# Nanobody substitutions at an interface with glucose 1-dehydrogenase 1

The target is bacterial glucose 1-dehydrogenase 1, a glucose-oxidizing enzyme, and the sequence used may represent only part of it. The site combines one face of a helix with neighboring strands and loops. The binder is a nanobody (VHH), and both chains are numbered sequentially, without an antibody numbering scheme.

Target sequence: MKRLEGKTAIVTGAAQGLGEAIAIRLAKEGCAGVTLADLQTEKAQAVAQGIEAESPWCKTLVVKCDVTSEADVIEMVQRHLQAFGKLDIMVANAGILIAHDITEFPADQWKRW

Starting nanobody: QVQLVESGGGSVQAGGSLRLSCAASGSISSIFYIGWYRQAPGKQRELVAAILLGVLTHYADFVKGRFTISRDNAKNTVYLQMNSLKPEDTAVYYCKAVTLSGRGGLGVAPYWGQGTQVTVSS

Backbone model:
């Protein structure tokens, strides 16, 4: 059984660099859904295609998102929930992992990640 | 279901400082956006500063380094430190939070505080 089986995640900055690497790893660890959020949507779509090829259990969603925009952040979360029904993992900045399923994962557990 | 209570408003002379507090209670672990807004008489409500996705800070251009948003997770409180205040900063300041909805996270829900008055005199 994979560590993150059935979980869903949003990764910002996912078009390249650390965000891309994190999105790929989350899929390999069993995520059922990964949203790749970035301003560079063509690059994020290439990452998404590679994830689906390597990790066929994982469905992806690409969202154009300026993380400094309230409207973009709200829409990103709304689209993720519409696609996957829940949000377990939020990767908002390289090296920072915020809360999983809010009803089941207290905030103090995200420190162990 | 989130309740937001602002405090710390008041009157101050130009050049002075105030610290606003927004205390959050209820289903607060689902908050992914929290920010300060202001509305001056005859103007539209406008963003002042926000914490997005729990960690990212953003400021409106007019802030120009004068204000700082921060949070204290132990107290579930978000602050707006306001320095070098100008008469143009006179407004009602509101706290807004956006959460995952209570129906298993299938949507988002905004919540507003009732606001706190800031008055900056010449």
């Amino acid at each position: 059984m994979k560590r993150l089986e059935g979980k869903t995640a949003i990764v910002t900055g996912a078009a390249q660099g650390l965000g891309e690497a994190i999105a790929i790893r989350l899929a390999k660890e069993g995520c059922a859904g990964v949203t790749l959020a970035d301003l560079q949507t063509e690059k994020a779509q290439a990452v998404a295609q590679g994830i689906e090829a390597e990790s066929p259990w994982c469905k992806t969603l690409v969202v154009k998102c300026d993380v400094t925009s309230e409207a973009d952040v709200i829409e990103m979360v709304q689209r993720h929930l519409q696609a996957f029904g829940k949000l377990d993992i939020m990767v908002a900045n390289a090296g920072i992992l915020i809360a999983h399923d809010i009803t089941e994962f207290p905030a103090d557990q995200w420190k162990r990640w | 279901q989130v309740q937001l209570v602002e405090s710390g408003g008041g009157s101050v002379q130009a050049g002075g400082s105030l610290r606003l507090s927004c205390a959050a209670s209820g289903s607060i672990s689902s908050i992914f956006y929290i920010g300060w807004y202001r509305q001056a008489p005859g103007k539209q409500r406008e963003l002042v500063a926000a914490i997005l996705l729990g960690v990212l800070t953003h400021y409106a251009d007019f802030v120009k380094g004068r204000f700082t948003i921060s949070r204290d997770n132990a107290k579930n409180t978000v602050y707006l430190q306001m320095n070098s205040l100008k008469p143009e900063d006179t407004a009602v300041y509101y706290c807004k939070a956006v959460t995952l909805s209570g129906r298993g996270g299938l949507g988002v829900a905004p919540y507003w505080g009732q606001g706190t008055q800031v008055t900056v005199s010449s």

All structures and binding effects described here come from computation, not experiment.

In the starting model, binder Phe32 and Leu53 lie against a nonpolar surface that includes target Val73, Ile74, Met76, Val77, Met90 and Ala92. Target Glu70 forms hydrogen bonds with binder Tyr33 and Tyr37 and a salt bridge with binder Lys96. CDR2 also reaches target Val67 and Thr68, while CDR3 extends toward target Gln78 and Leu81.

Each design is built on and compared with the template, the best sequence up to that point. All substitutions are in the binder, and target residues are labeled as such.

## The CDR1 and CDR2 face and its surroundings

Design 1 combines His58→Lys in CDR2 with Arg103→Pro in CDR3, and the predicted consequence for complex formation is a gain. Lys58 keeps the histidine's contact with target Thr68 and adds a hydrogen bond to its backbone, while Val55 loses target Ile96. Neither residue at 103 engages the target consistently. The new bond may help, as may stiffening of the loop by proline, but the two cannot be separated. This design becomes the template.

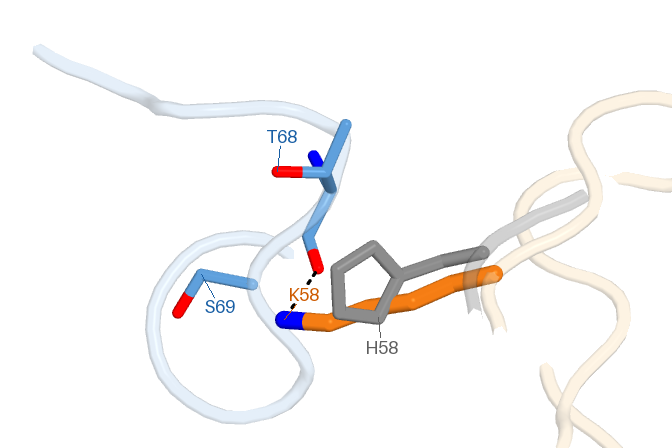
His58→Lys beside target Thr68 and Ser69, with the old side chain in gray, the new in orange and target residues in blue. Only one of the repeated predictions is pictured each time, with dashes for its possible hydrogen bonds; the text counts only contacts that most of the models share.

Design 2, Phe32→Val with Leu53→Ile, is annotated as strongly affinity-reducing in the model. The template's Phe32 covers target Val73, Ile74 and Val77, and Leu53 nestles among target Val67, Val73, Met76, Met90 and Ala92. The variant cannot be placed reliably. Both replacements are nonpolar but branch close to the backbone, which suggests that shape matters on this surface.

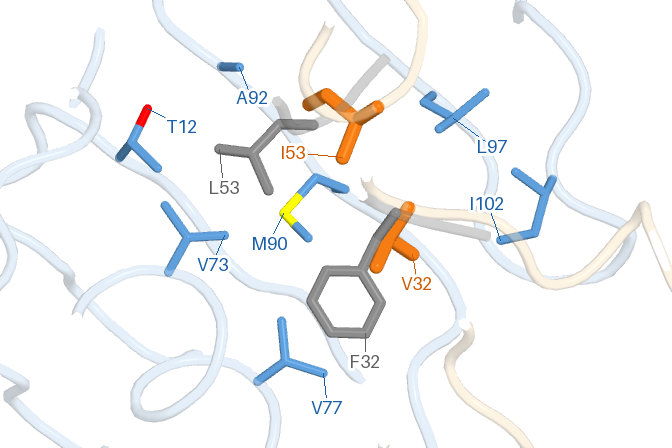
Phe32→Val and Leu53→Ile with target Val73, Val77, Met90 and Ala92.

Design 3, Tyr33→Lys with Lys58→Trp, is set against the template, and its predicted binding is far inferior. No dependable complex emerges. The substitutions remove the hydrogen-bonding partners of target Glu70 and the target Thr68 backbone. Lysine could in principle pair with the glutamate, but that does not rescue this combination.

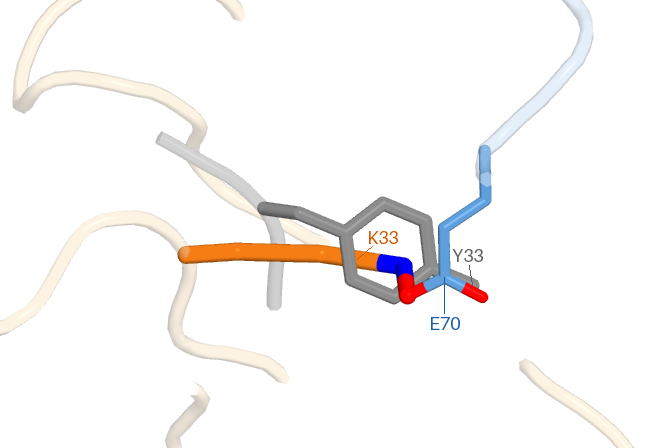
Tyr33→Lys beside target Glu70.

In design 4, Ser29→Ala and Leu100→Phe make no appreciable difference to predicted complex formation. Residue 29 remains peripheral, brushing target Ile98 and His100 instead of Ile102. Phe100 rests on target Leu87 as the leucine does, so the ring finds no new partner, and Lys58 loses its nonpolar contact with target Thr68. The template is retained.

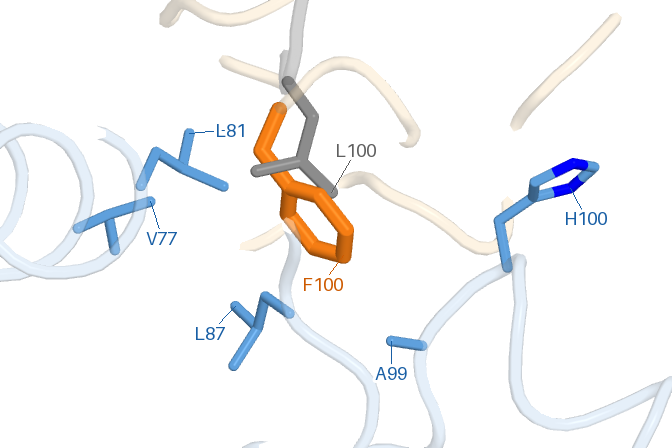
Leu100→Phe among target Val77, Leu81 and Leu87.

Design 5 pairs Ser29→Asn with Leu52→Lys, and the computed effect is strongly affinity-reducing. Leu52 sits against target Val73, whereas Lys52 only skims it and target Val67, Thr68 and Ser69. Asn29 stays at the margin, and contacts from Lys58 to target Thr68 and Val108 to target Val77 disappear. A charge replacing a nonpolar contact is the likelier cause, although it is not tested alone.

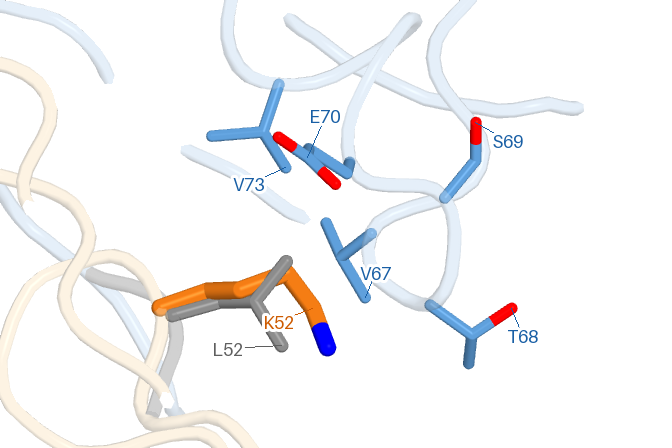
Leu52→Lys near target Val67, Thr68, Ser69 and Val73.

Design 6 carries Ser29→Pro and Tyr33→Leu, and its modelled binding falls far below the template's. Leu33 touches target Glu70 and Ile74 but has no hydroxyl to donate a hydrogen bond. The nanobody moves, separating Leu52 from target Val73 and loosening Lys58 from target Thr68. The missing bond may be responsible, though Pro29, which only grazes target His100, could also distort CDR1.

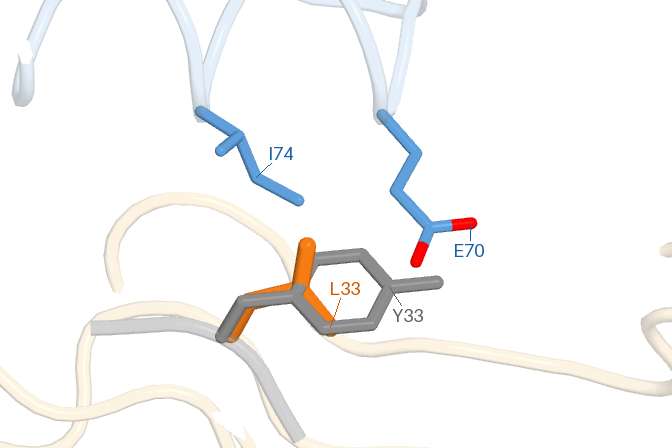
Tyr33→Leu beside target Glu70 and Ile74.

For design 7, Leu56→Glu with Lys96→Asn, the predicted consequence is a large loss. In the template, Leu56 contacts target Val67 and Lys96 neutralizes target Glu70. The variant has no well-defined binding mode. It puts an acid at a nonpolar contact and removes the salt bridge, and either could be costly.

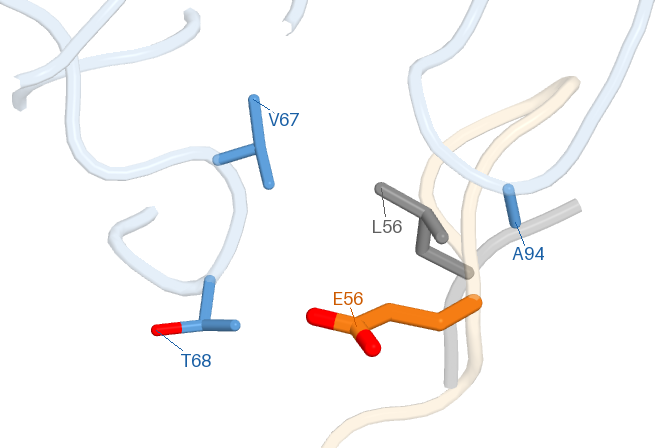
Leu56→Glu near target Val67, Thr68 and Ala94, with the variant superimposed on the template's pose.

## The CDR3 edge near target Leu81

Design 8, Leu106→Arg with Gly107→Asn, is annotated as affinity-enhancing in the model. Both positions lightly touch target Leu81 before and after, and residue 106 exchanges a glancing contact with target Gln82 for one with Gly85. Lys58 loses some contact with target Thr68. These changes do not explain the gain, though polar residues may suit an exposed loop. Both substitutions enter the template.

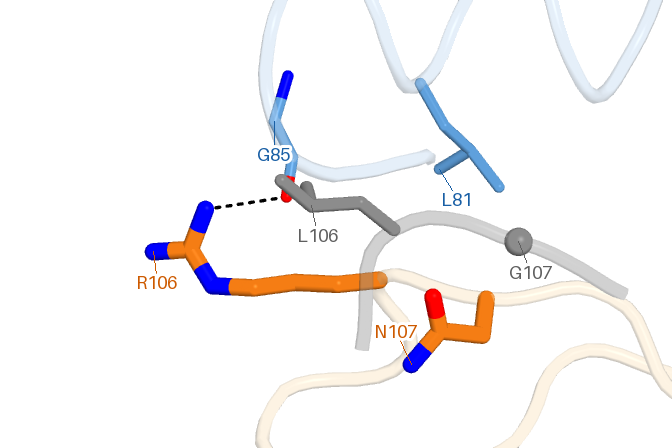
Leu106→Arg and Gly107→Asn near target Leu81 and Gly85, with the preceding binder superimposed on the variant's pose.

Design 9, Val108→Ile, is indistinguishable from the template in predicted binding. Isoleucine keeps the contacts with target Val77 and Gln78, and its extra carbon reaches target Leu81. The position evidently has room for a slightly larger side chain without benefiting from it, and Val108 is kept.

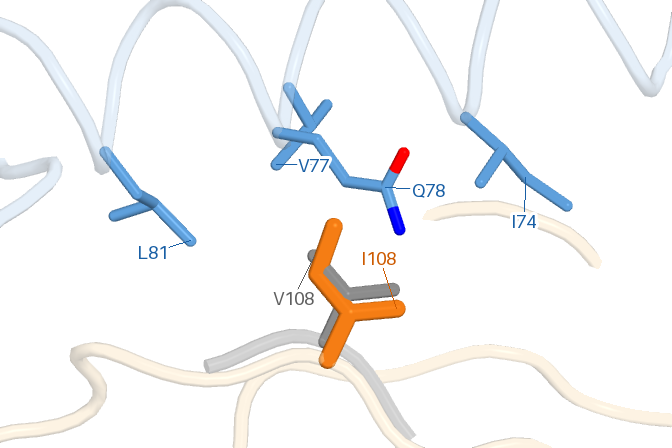
Val108→Ile against target Val77, Gln78 and Leu81.

Design 10 introduces Arg106→Thr, with essentially no consequence for computed complex formation. Threonine, like arginine, lies at the fringe of target Leu81 and Gly85. The gain in design 8 therefore seems not to require arginine's charge or length. Arg106 stays in the template.

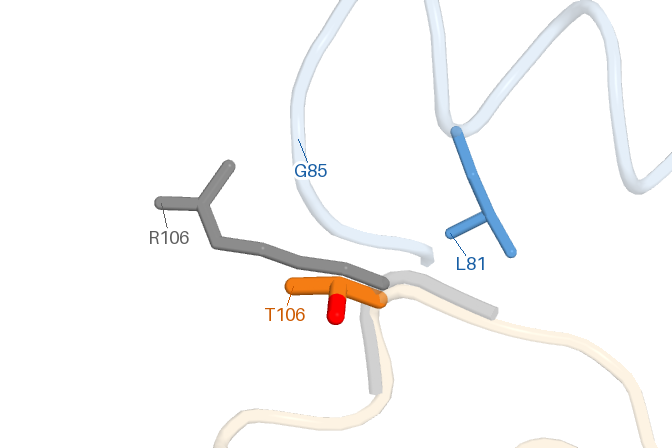
Arg106→Thr near target Leu81 and Gly85.

## The nonpolar center and its borders

Design 11, Leu53→Phe with Val98→Met, is modelled as strongly affinity-reducing. Leu53 normally fits between the target helix and target Met90 and Ala92, while Val98 meets target Ile74. With both enlarged, the nanobody finds no reliable placement. Crowding is plausible, and, as in design 2, keeping the side chains nonpolar is not enough.

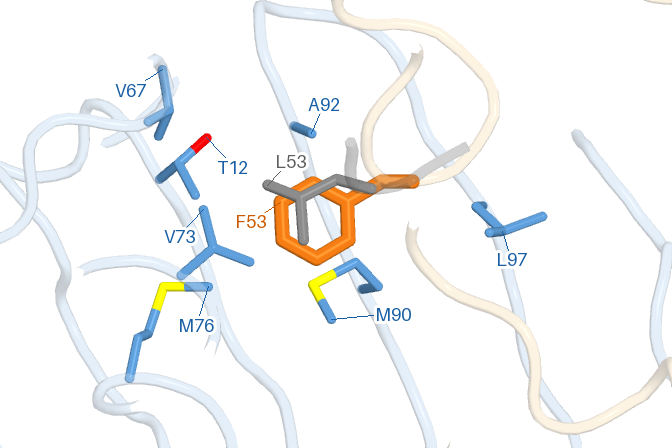
Leu53→Phe among target Val67, Val73, Met76, Met90 and Ala92.

Design 12, Phe32→Tyr with Leu53→Pro, is far inferior to the template in predicted binding. The geometry of the complex is again uncertain. Tyrosine brings a hydroxyl to the position facing target Val73, Ile74 and Val77, while proline lacks leucine's reach and constrains the CDR2 backbone. Either could disrupt the nonpolar fit.

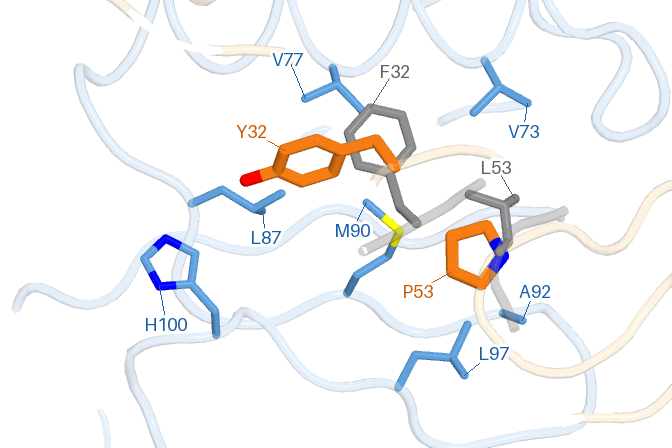
Phe32→Tyr and Leu53→Pro with target Val73, Val77, Met90 and Ala92.

In design 13, Tyr33→Asp and Gly54→Glu bring a large predicted loss in complex formation. Asp33 makes no lasting contact, and Glu54 meets target Ile98, whereas the glycine only brushes target Leu97. The nanobody repositions, with Phe32 leaving target Val73 and Ile74 for target Leu87 and Met90. Val98 now touches target Glu70, but both tyrosine hydrogen bonds to that residue are gone. This suggests that the polar network helps hold the nonpolar contacts in register.

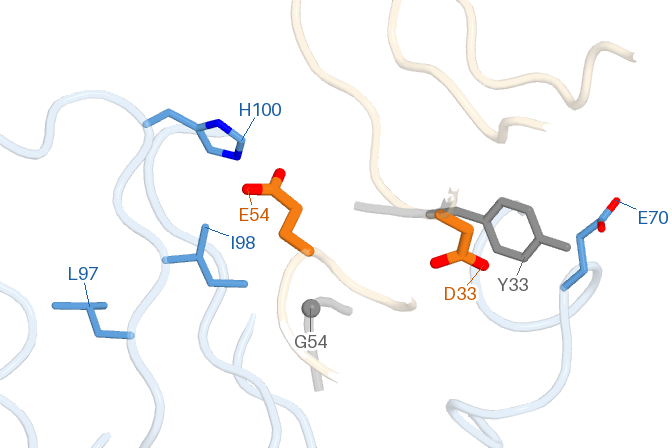
Tyr33→Asp and Gly54→Glu with target Glu70, Leu97 and Ile98.

Design 14, Ser30→Leu with Gly54→Asp, is annotated as strongly affinity-reducing by prediction. Leu30 reaches target Ala99 from a previously unengaged position, and Asp54 presses against target Leu97. The added contacts do not account for the loss. As in design 13, an acid beside nonpolar residues, or the loss of glycine's backbone freedom, may contribute.

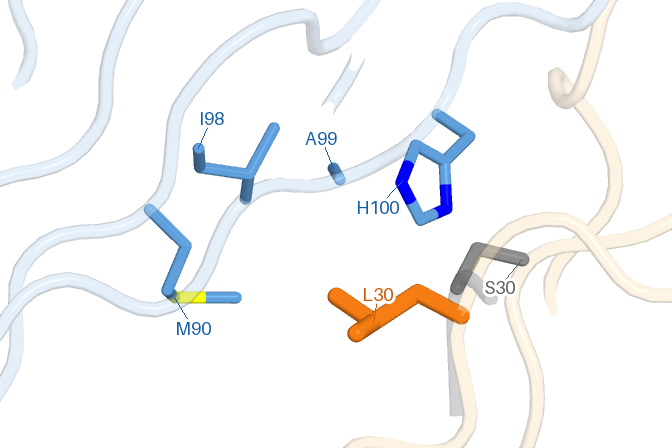
Ser30→Leu near target Ile98, Ala99 and His100.

Design 15 sets Phe32→Leu and Arg106→Ile against the template, and computed binding is much weaker. Leu32 retains target Val77 but loses target Val73 and Ile74. Ile106 remains marginal, near target Leu81 and Lys86. Since position 106 tolerates threonine, reduced coverage of the helix is the more probable cause.

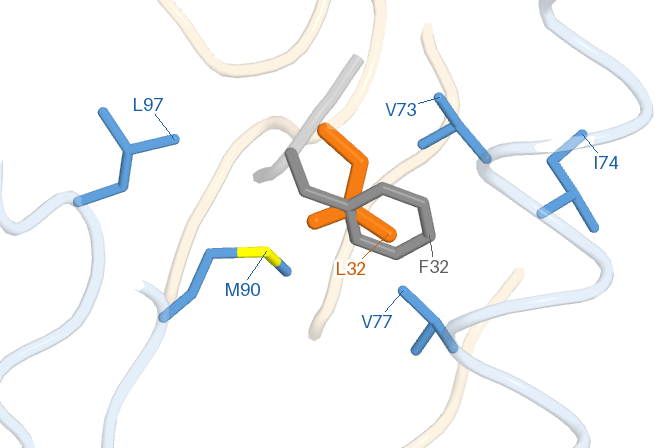
Phe32→Leu beside target Val73, Ile74 and Val77.

Design 16 couples Phe32→Leu with Asn107→Gly, and the predicted consequence is a large loss. Leu32 again holds only target Val77, and a new contact between Leu53 and target Leu97 does not compensate. Gly107 skims target Leu81 as the asparagine does. The repeated pattern points to a need for the broad ring at 32, although the reversion at 107 may also cost something.

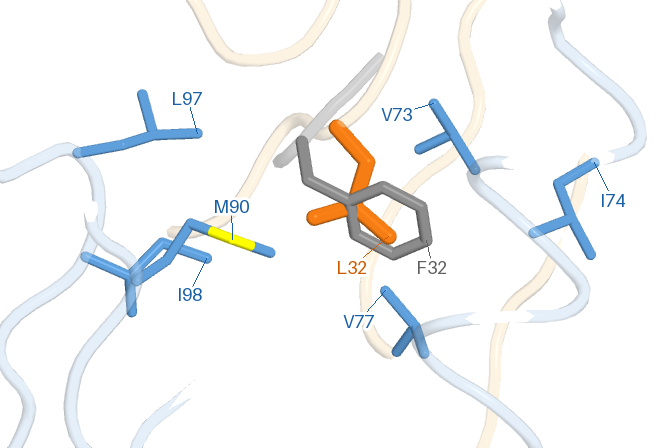
Phe32→Leu with target Val73, Ile74, Val77, Met90 and Leu97.

Design 17, Tyr33→Val with Leu100→Phe, is computed to be strongly affinity-reducing. The model does not settle on a credible complex. Phe100 is accommodated beside target Leu87 in design 4, on an earlier template, so suspicion falls on Val33, which offers target Glu70 neither a ring nor a hydrogen bond.

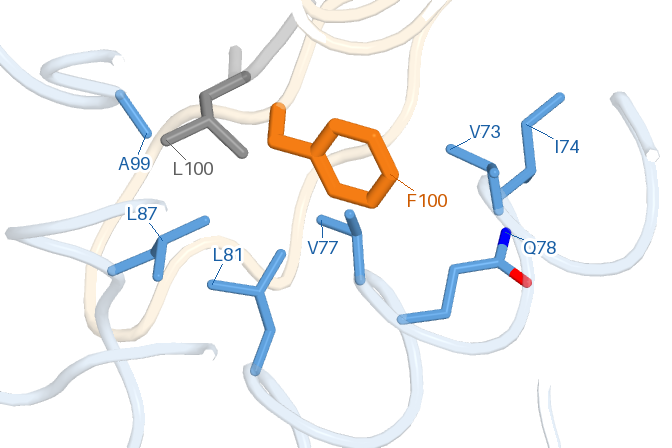
Leu100→Phe near target Val77, Leu81 and Leu87, with the variant superimposed on the template's pose.

## Around target Val67 and Glu70

Design 18, Leu56→Phe, is set against the template, and its predicted binding is superior. Leucine contacts target Val67 and Asn93, whereas phenylalanine spans target Val67 and Ala92. The nanobody adjusts its position, bringing Leu52 against target Ser69 and breaking the hydrogen bond from Lys58 to the target Thr68 backbone. The gain belongs to this single substitution, probably because the ring covers the nonpolar patch more fully. Phe56 joins the template.

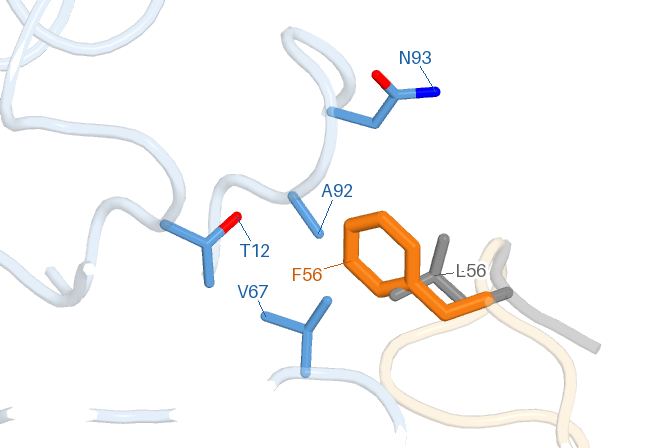
Leu56→Phe near target Thr12, Val67, Ala92 and Asn93.

In design 19, Tyr33→Glu produces a large predicted loss in complex formation. Tyrosine lies against target Glu70 and donates a hydrogen bond to it, and without it the nanobody has no dependable placement. This substitution alone is sufficient for the loss. Repulsion between acids may contribute, but the results with lysine, leucine, aspartate and valine suggest a shared cause in the missing phenolic side chain.

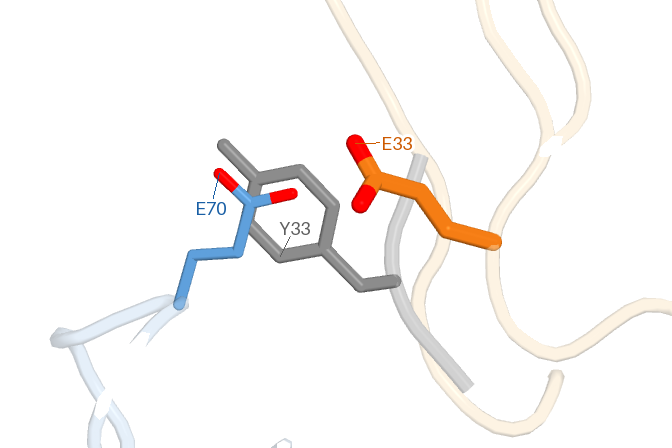
Tyr33→Glu beside target Glu70.

## The interface as a whole

Design 18 is the best overall, with a confidently modelled interface and predicted binding far stronger than that of the starting nanobody. It carries Leu56→Phe, His58→Lys, Arg103→Pro, Leu106→Arg and Gly107→Asn.

Final nanobody: QVQLVESGGGSVQAGGSLRLSCAASGSISSIFYIGWYRQAPGKQRELVAAILLGVFTKYADFVKGRFTISRDNAKNTVYLQMNSLKPEDTAVYYCKAVTLSGPGGRNVAPYWGQGTQVTVSS

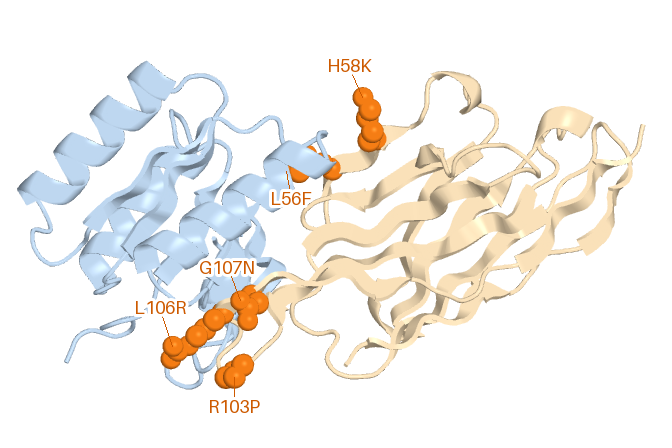
The final complex, with the target in pale blue, the binder in pale orange and side chains that differ from the start as orange spheres.

The predictions favor a binder that satisfies target Glu70 while closely covering the adjacent nonpolar surface. Tyr33, Tyr37 and Lys96 supply the hydrogen bonds and salt bridge, with the most direct evidence for Tyr33. The nonpolar surface appears to want a phenylalanine at 32 across target Val73, Ile74 and Val77, leucines at 52 and 53, and an aromatic ring at 56 over target Val67 and Ala92. Of these, only position 56 is tested in isolation.

The CDR3 edge is more permissive in the models. It accepts arginine or threonine at 106, valine or isoleucine at 108, and apparently leucine or phenylalanine at 100. The Lys58 hydrogen bond seems dispensable, since the best design lacks it.

The predictions argue against replacing Tyr33, shrinking Phe32, reshaping Leu53, removing the charge at 96, or adding charges at 52, 54 and 56, although most of these inferences rest on paired substitutions. They favor a close fit at the center, with the partners of target Glu70 intact, over additional contacts at the rim.